The target is shikimate kinase from an unclassified Cenarchaeum.

Target sequence: MSYVITGSPGTGKHTVADSISDIIKFDIIDINRIARESGLIIDGEVDTEILAGMMDVQKPSIIVGHLAPYVISNRCMVKKAVVLRRSPYELYDIYKSRRYSRQKILDNVGAEILDIIYSDASNTFDVVIQIDTTGNTPAHNTQRVLQAMTHDTSSDEVRWLHQISENGDMQRFFEFNR

Starting binder sequence: MSFAEEVYEAITLTAAESEAASAEAIATYGGGAKLDAALEEVFKEFGDKLKRRLEKVFHKFLFAPGNEKWPGD

Co-folded model of the target and the binder:
């Protein structure tokens, strides 16, 4: 039985996965690395049906990547999926510092605001836990994810769309160009 | 319709529906705690509806099966 760590870019998935791999001695399967090594990234996009066919999980592993809900077809092999969440305000700043294009920023921040990866993971995997990493250290987040993987824990409540609406920020994150 | 046009349509349609429901609540209750509770319920209902409409638009244009929509890391 394997574990999944997924969530939007910039939520710290790989740092948490590396730390947990050292603790429980599971190998890491990095979905983005597989896509790159297989030559599947074209103009910043990946055919997830083809990538799903290249997923080769022969032993219990930590599977990491934002595409996990879309490329893992054998849900019975996944004991728990942990979805890392992060404030759209923090993600916006991270993406700017990474020099993502404006459209790439808005697409990824919008997807986080709309809970898309959490919703798709919940429809894909039998047991899904989400953890809000906003404002927390990598060490704290690692401890919380390890606890979620090894014990029955409840998901954090995450209401980004409500928050940005209350802040009057809908137009900022959902540009309405005609 | 384009992605931007569908996002705009989802937001403007939901806002119009929310305004109509709020007006009906005001006409029904006039004021007080019953109106406050009714308006809170309207805002929750139409917030949830907006989220579902926008999620469908994002899936249609950015997350369709067999077509990865996010740039790699």
């Amino acid at each position: 039985m394997s574990y999944v760590i997924t969530g939007s870019p910039g939520t710290g998935k790989h740092t948490v996965a590396d730390s947990i791999s050292d603790i429980i001695k599971f190998d890491i399967i990095d979905i983005n690395r597989i896509a790159r090594e297989s030559g599947l990234i074209i103009d910043g996009e990946v055919d997830t049906e083809i990538l799903a066919g290249m997923m080769d999980v022969q032993k219990p592993s930590i599977i990491v990547g934002h595409l996990a809900p879309y490329v893992i077809s054998n849900r019975c092999m996944v004991k728990k999926a942990v979805v890392l969440r992060r404030s759209p305000y923090e993600l916006y700043d991270i993406y700017k510092s990474r020099r993502y294009s404006r459209q790439k920023i808005l697409d990824n921040v919008g997807a986080e605001i709309l809970d898309i990866i959490y919703s798709d993971a919940s429809n894909t995997f039998d047991v899904v836990i989400q953890i809000d990493t906003t404002g927390n250290t990598p060490a704290h987040n690692t401890q919380r994810v390890l606890q979620a993987m090894t014990h029955d824990t409840s998901s954090d409540e995450v209401r980004w769309l409500h928050q940005i609406s209350e802040n009057g920020d809908m137009q900022r994150f959902f540009e309405f160009n005609r | 319709m384009s992605f931007a046009e569908e996002v705009y349509e989802a937001i403007t349609l939901t806002a119009a529906e929310s305004e109509a429901a709020s007006a009906e609540a005001i006409a029904t209750y006039g004021g007080g705690a019953k109106l406050d509770a009714a308006l809170e319920e309207v805002f929750k209902e139409f917030g949830d509806k907006l989220k579902r409409r926008l999620e469908k638009v994002f899936h249609k244009f950015l997350f369709a099966p067999g077509n990865e929509k996010w740039p790699g890391d």

Every structure here, and every rise or fall in binding, is a computational prediction that has not been checked by experiment.

## Mutant 1: I11Q and G66H

What happens when the binder takes I11Q in its first helix and G66H in its C-terminal loop?

Result: A large predicted loss, so the starting sequence remains the working design. Binder I11 rests against target M170 and F176, while G66 only grazes target D47, T48 and E49. Glutamine may suit that greasy patch poorly, or histidine may crowd the loop, but the mutant cannot be placed reliably on the target and neither mutation can be singled out.

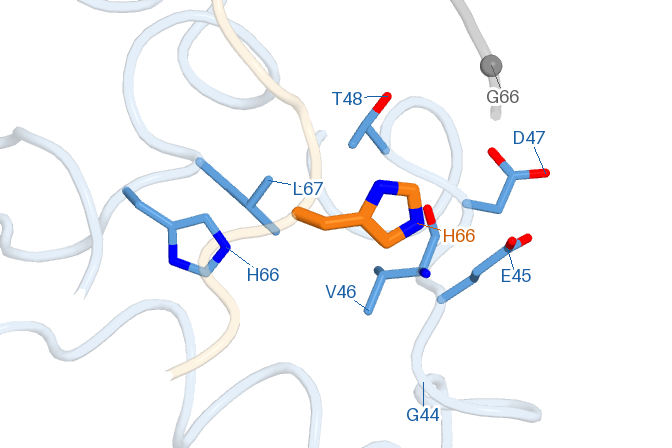
G66H, overlaid on the earlier design's pose, with the old residue in gray, the new one in orange and target residues including V46, D47 and T48 in blue. The close-ups each come from a single predicted structure, whose polar contacts are dashed; the description keeps to bonds found in a majority of the models.

## Mutant 2: E68I

How does the binder's loop respond to E68I, which trades an acid for a branched hydrocarbon?

Result: Computed binding goes up sharply, and E68I joins the working design. Both residues make a backbone hydrogen bond with target V46 and lie against target T48 and L67. Isoleucine gives up contact with target E45 and reaches target Y70. It probably fits this largely nonpolar spot better, and it removes a negative charge from beside another.

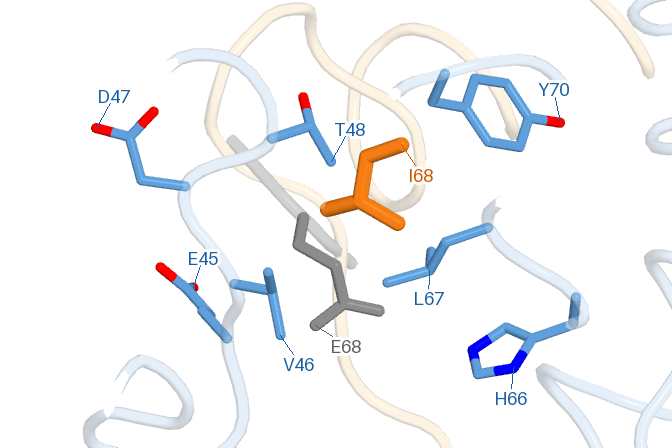
E68I among target E45, V46, T48, L67 and Y70.

## Mutant 3: I68S

What if I68S puts a small, polar side chain in the same place?

Result: The mutant comes out far behind in the prediction, and I68 stays. Serine keeps the backbone bond to target V46 but loses the packing against target T48, L67 and Y70. A new contact between binder I11 and target M170 does not compensate. Serine is uncharged too, so filling this space seems to matter beyond simply removing the acid.

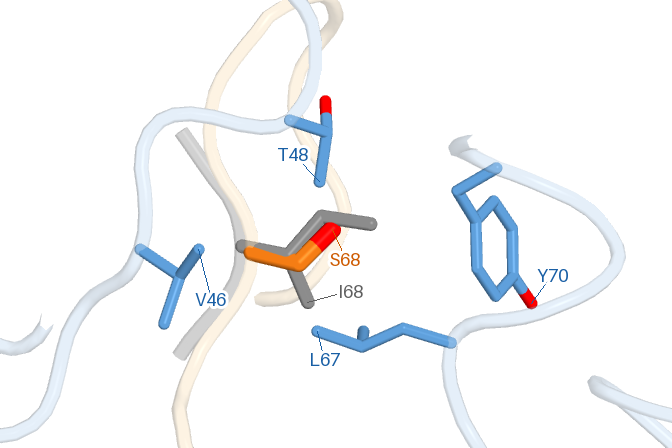
I68S beside target V46, T48, L67 and Y70.

## Mutant 4: I68Y

And how does an aromatic ring fare there, with I68Y?

Result: Computed binding goes down, so the working design keeps isoleucine. Tyrosine has the same partners, target V46, T48, L67 and Y70. Elsewhere, target I116 gains contact with binder F58 but loses binder E55 and H59. The bulkier ring may shift how the binder sits, though its own contacts do not explain the loss.

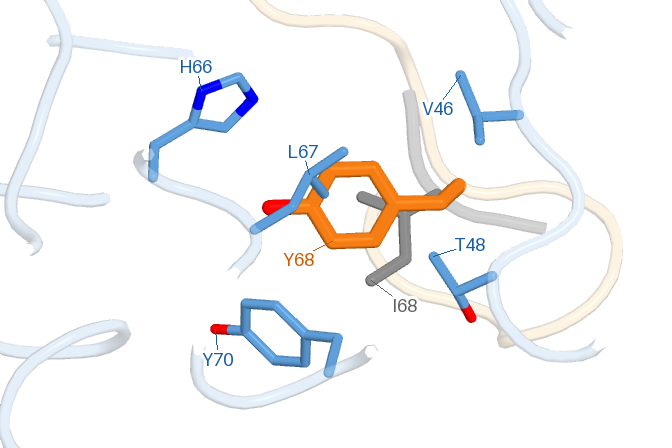
I68Y with target V46, T48, H66, L67 and Y70.

## Mutant 5: P71M

Further along the binder's loop, what does P71M do?

Result: A predicted gain, and M71 is carried forward. Proline touches target P9 and H66. Methionine keeps both, extends to target S8, N108 and I117, and hydrogen-bonds through its backbone to H66 and N108. Binder F58 also picks up target I116. The benefit plausibly comes from a longer side chain and a backbone freed from proline's ring.

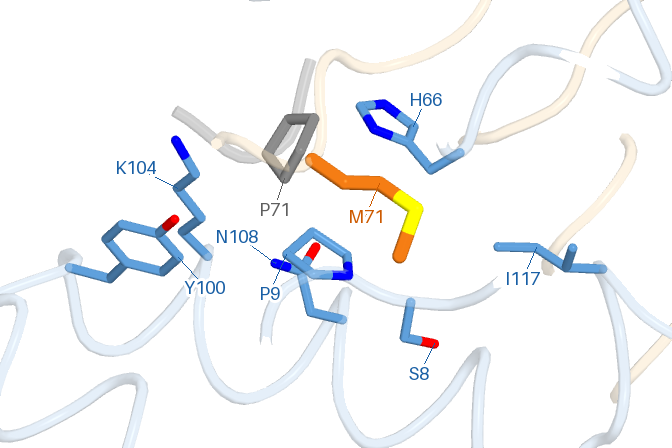
P71M amid target S8, P9, H66, N108 and I117.

## Mutant 6: F63R

What follows when F63R places a positive charge just past the binder's second helix?

Result: Predicted binding drops steeply, and F63 is retained. Phenylalanine nestles against target Y70, A111 and I116. Arginine holds on to Y70 and forms a salt bridge with target D120, but leaves A111 and I116. Binder F58 also loses target I116, and binder H59 no longer packs against D120. The charge pair looks like a poor exchange for hydrophobic packing.

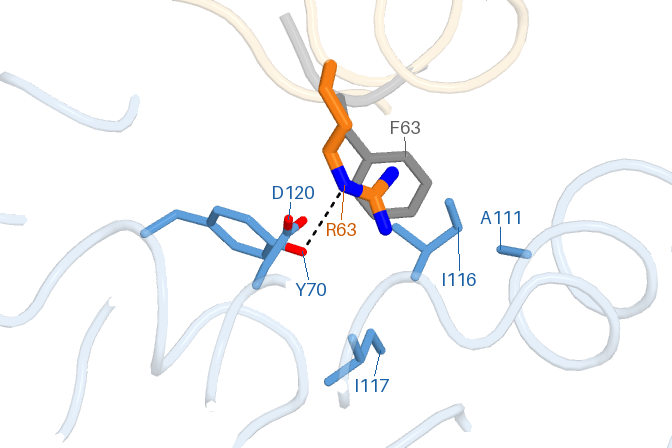
F63R near target Y70, A111, I116 and D120.

## Mutant 7: Y8I

Does Y8I, in the binder's first helix, make a difference?

Result: The prediction is essentially level, and the mutation is not kept. Isoleucine leans on target F176 as tyrosine does, while binder K51 slips away from target L114. Contact with F176 apparently does not require an aromatic ring here.

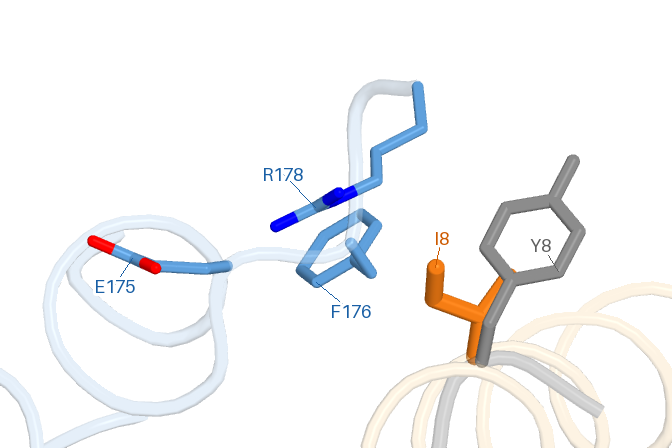
Y8I next to target E175, F176 and R178.

## Mutant 8: I68Y with M71 in place

How does I68Y behave now that the binder's loop carries M71?

Result: It comes out behind in the prediction again, and I68 remains. Tyrosine preserves the backbone bond to target V46 and the packing with target T48 and Y70, but loses target L67. Binder F63 parts from Y70, and binder N67 loses its hydrogen bond to target E45. Both tyrosine mutants suggest a ring that unsettles other contacts.

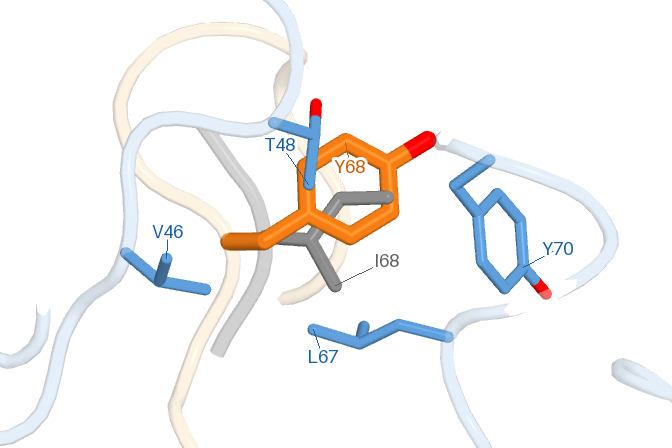
I68Y alongside target V46, T48, L67 and Y70.

## Mutant 9: Y8N and M71Q

What comes of two amide side chains, Y8N in the binder's first helix and M71Q in its loop?

Result: Computed binding barely moves, and neither is adopted. Asparagine lets go of target F176 and finds no steady partner. Glutamine retains target P9, H66 and N108, including the backbone bond to N108, but loses target S8, I117 and the bond to H66. A long polar residue may therefore serve at 71, although the two mutations could be offsetting each other.

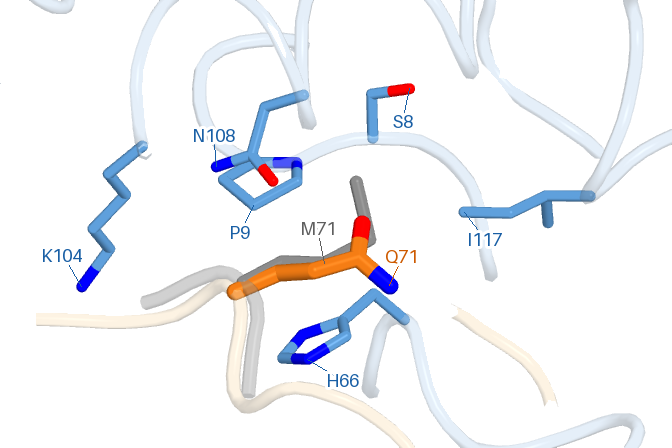
M71Q with target S8, P9, H66, N108 and I117.

## Mutant 10: K51F

In the binder's second helix, what is the effect of swapping a charge for a ring with K51F?

Result: No real predicted change, so K51 stays. Phenylalanine covers the same target residues, L114, D115 and L161, without lysine's salt bridge to D115. Elsewhere, binder E55 and G66 gain hydrogen bonds to target S119 and T48 respectively, and binder I11 loses target F176. The salt bridge appears replaceable.

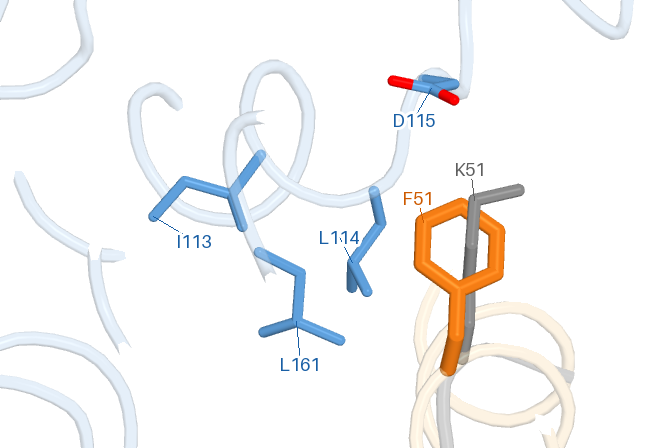
K51F facing target L114, D115 and L161.

## Mutant 11: K51W and L54M

What about K51W together with L54M, a turn further along that helix?

Result: The pair ties with the working design in the prediction and is left out. Tryptophan lies against target L114 and L161, replacing the salt bridge with hydrogen bonds to target D115 and the L114 backbone. Methionine keeps leucine's contacts with target L114 and F174 and adds target M170. This surface seems to accept several bulky side chains about equally.

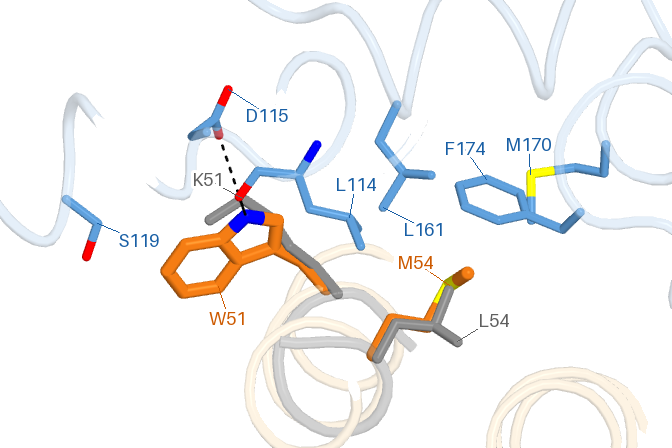
K51W and L54M beside target L114, D115, L161, M170 and F174.

## Mutant 12: I11W

How does the binder's first helix take a much larger side chain, I11W?

Result: Computed binding holds steady, and I11 is kept. Either residue contacts target F176. The indole ring finds no additional partner, which may be why its size makes little difference.

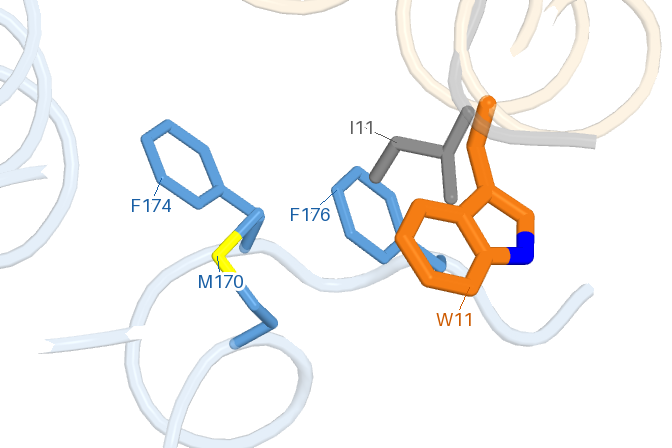
I11W near target M170, F174 and F176.

## Mutant 13: Y8N and G47T

What happens when Y8N is paired with G47T, in the binder's second helix?

Result: This mutant comes out ahead in the prediction, and both mutations enter the working design. Their own contacts do not explain why. Binder N8 loses tyrosine's hold on target F176 and only brushes target F174. Binder T47, like glycine, skims target L161, and now target H162 and S165 too.

Elsewhere, binder F3 and A4 settle onto F176 as binder I11 leaves it, and binder F43 meets H162, so the helices may be seated a little differently. Y8N gives no predicted gain alongside M71Q, but neither Y8N nor G47T is tested alone, so the credit belongs to the pair.

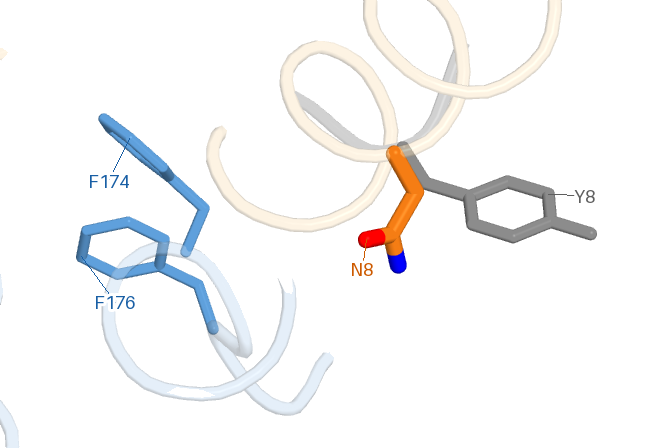
Y8N beside target F174 and F176.

## Mutant 14: L50M

Does L50M, in the binder's second helix, shift the balance?

Result: A predicted draw, which leaves L50 in place. Leucine and methionine both sit against target L161 and M170, as might be expected of similarly sized nonpolar residues. Binder K51 loses touch with target L114 at no evident cost.

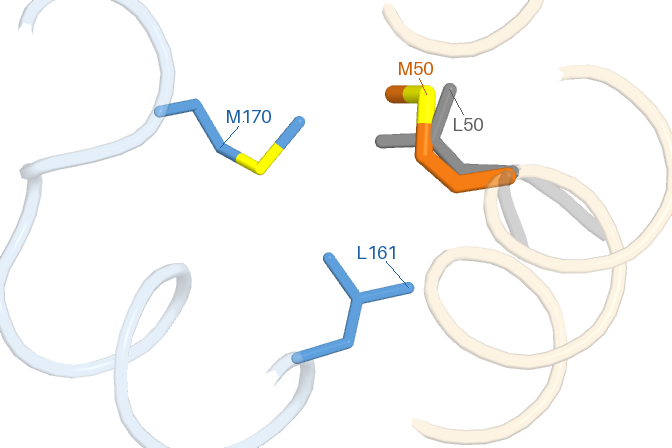
L50M with target L161 and M170.

## Mutant 15: D73P

What does D73P do at the binder's C-terminus?

Result: Computed binding is about the same, and D73 stays. Aspartate packs against target Y100 and hydrogen-bonds to it, whereas proline makes only glancing contact with target R36, Y100 and K104. That hydrogen bond probably contributes little, as is common at chain ends.

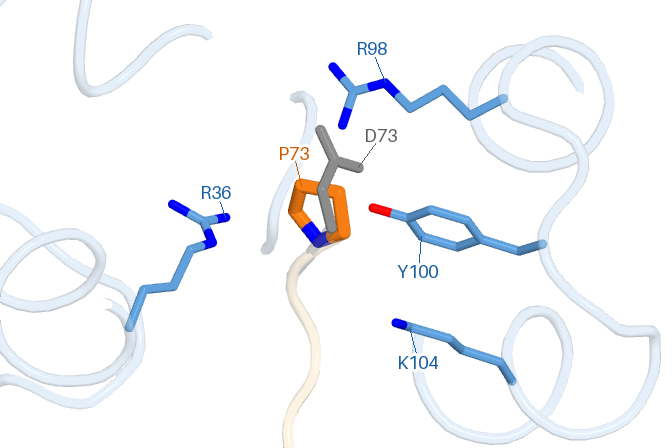
D73P among target R36, R98, Y100 and K104.

## What this target wants

The best design overall is mutant 13, which carries Y8N, G47T, E68I and P71M. Its predicted binding is far better than that of the starting binder, and its interface is modelled with confidence.

Final binder sequence: MSFAEEVNEAITLTAAESEAASAEAIATYGGGAKLDAALEEVFKEFTDKLKRRLEKVFHKFLFAPGNIKWMGD

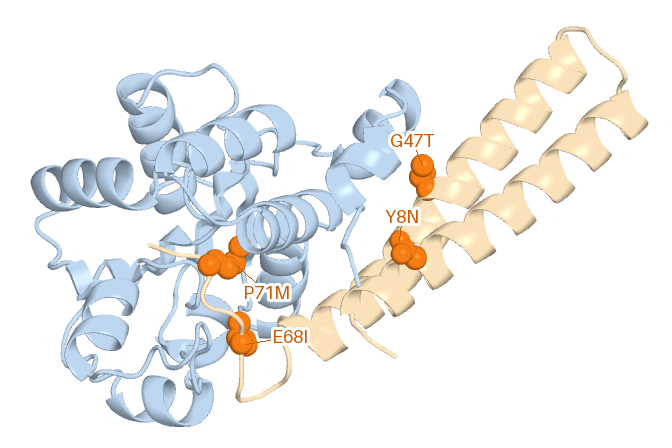
The final complex, with the target in pale blue, the binder in pale orange and the side chains changed by Y8N, G47T, E68I and P71M as orange spheres.

The predictions favor well-fitted hydrophobic side chains in the binder's loop. At 68, isoleucine suits target T48, L67 and Y70 better than an acid, a small polar residue or a large ring. At 63, phenylalanine against target Y70, A111 and I116 is strongly preferred to arginine. At 71, methionine reaching toward target N108 beats proline, and glutamine may also do.

In the model, binder F58 covers target G110, A111, L114, F174 and F176, binder H59 hydrogen-bonds to target D120, and binder W70 tucks in among target I41, V46, H66 and L67. These look central, though no mutant tests them.

The helix positions tried are mostly more forgiving. Against target L114, L161, M170, F174 and F176, the predictions accept alternative nonpolar side chains at binder 11, 50, 51 and 54 without rewarding extra bulk, and they favor binder N8 and T47 together. They argue against combining I11Q with G66H, and against giving up the loop's hydrophobic packing at 63 or 68, even when a salt bridge is on offer.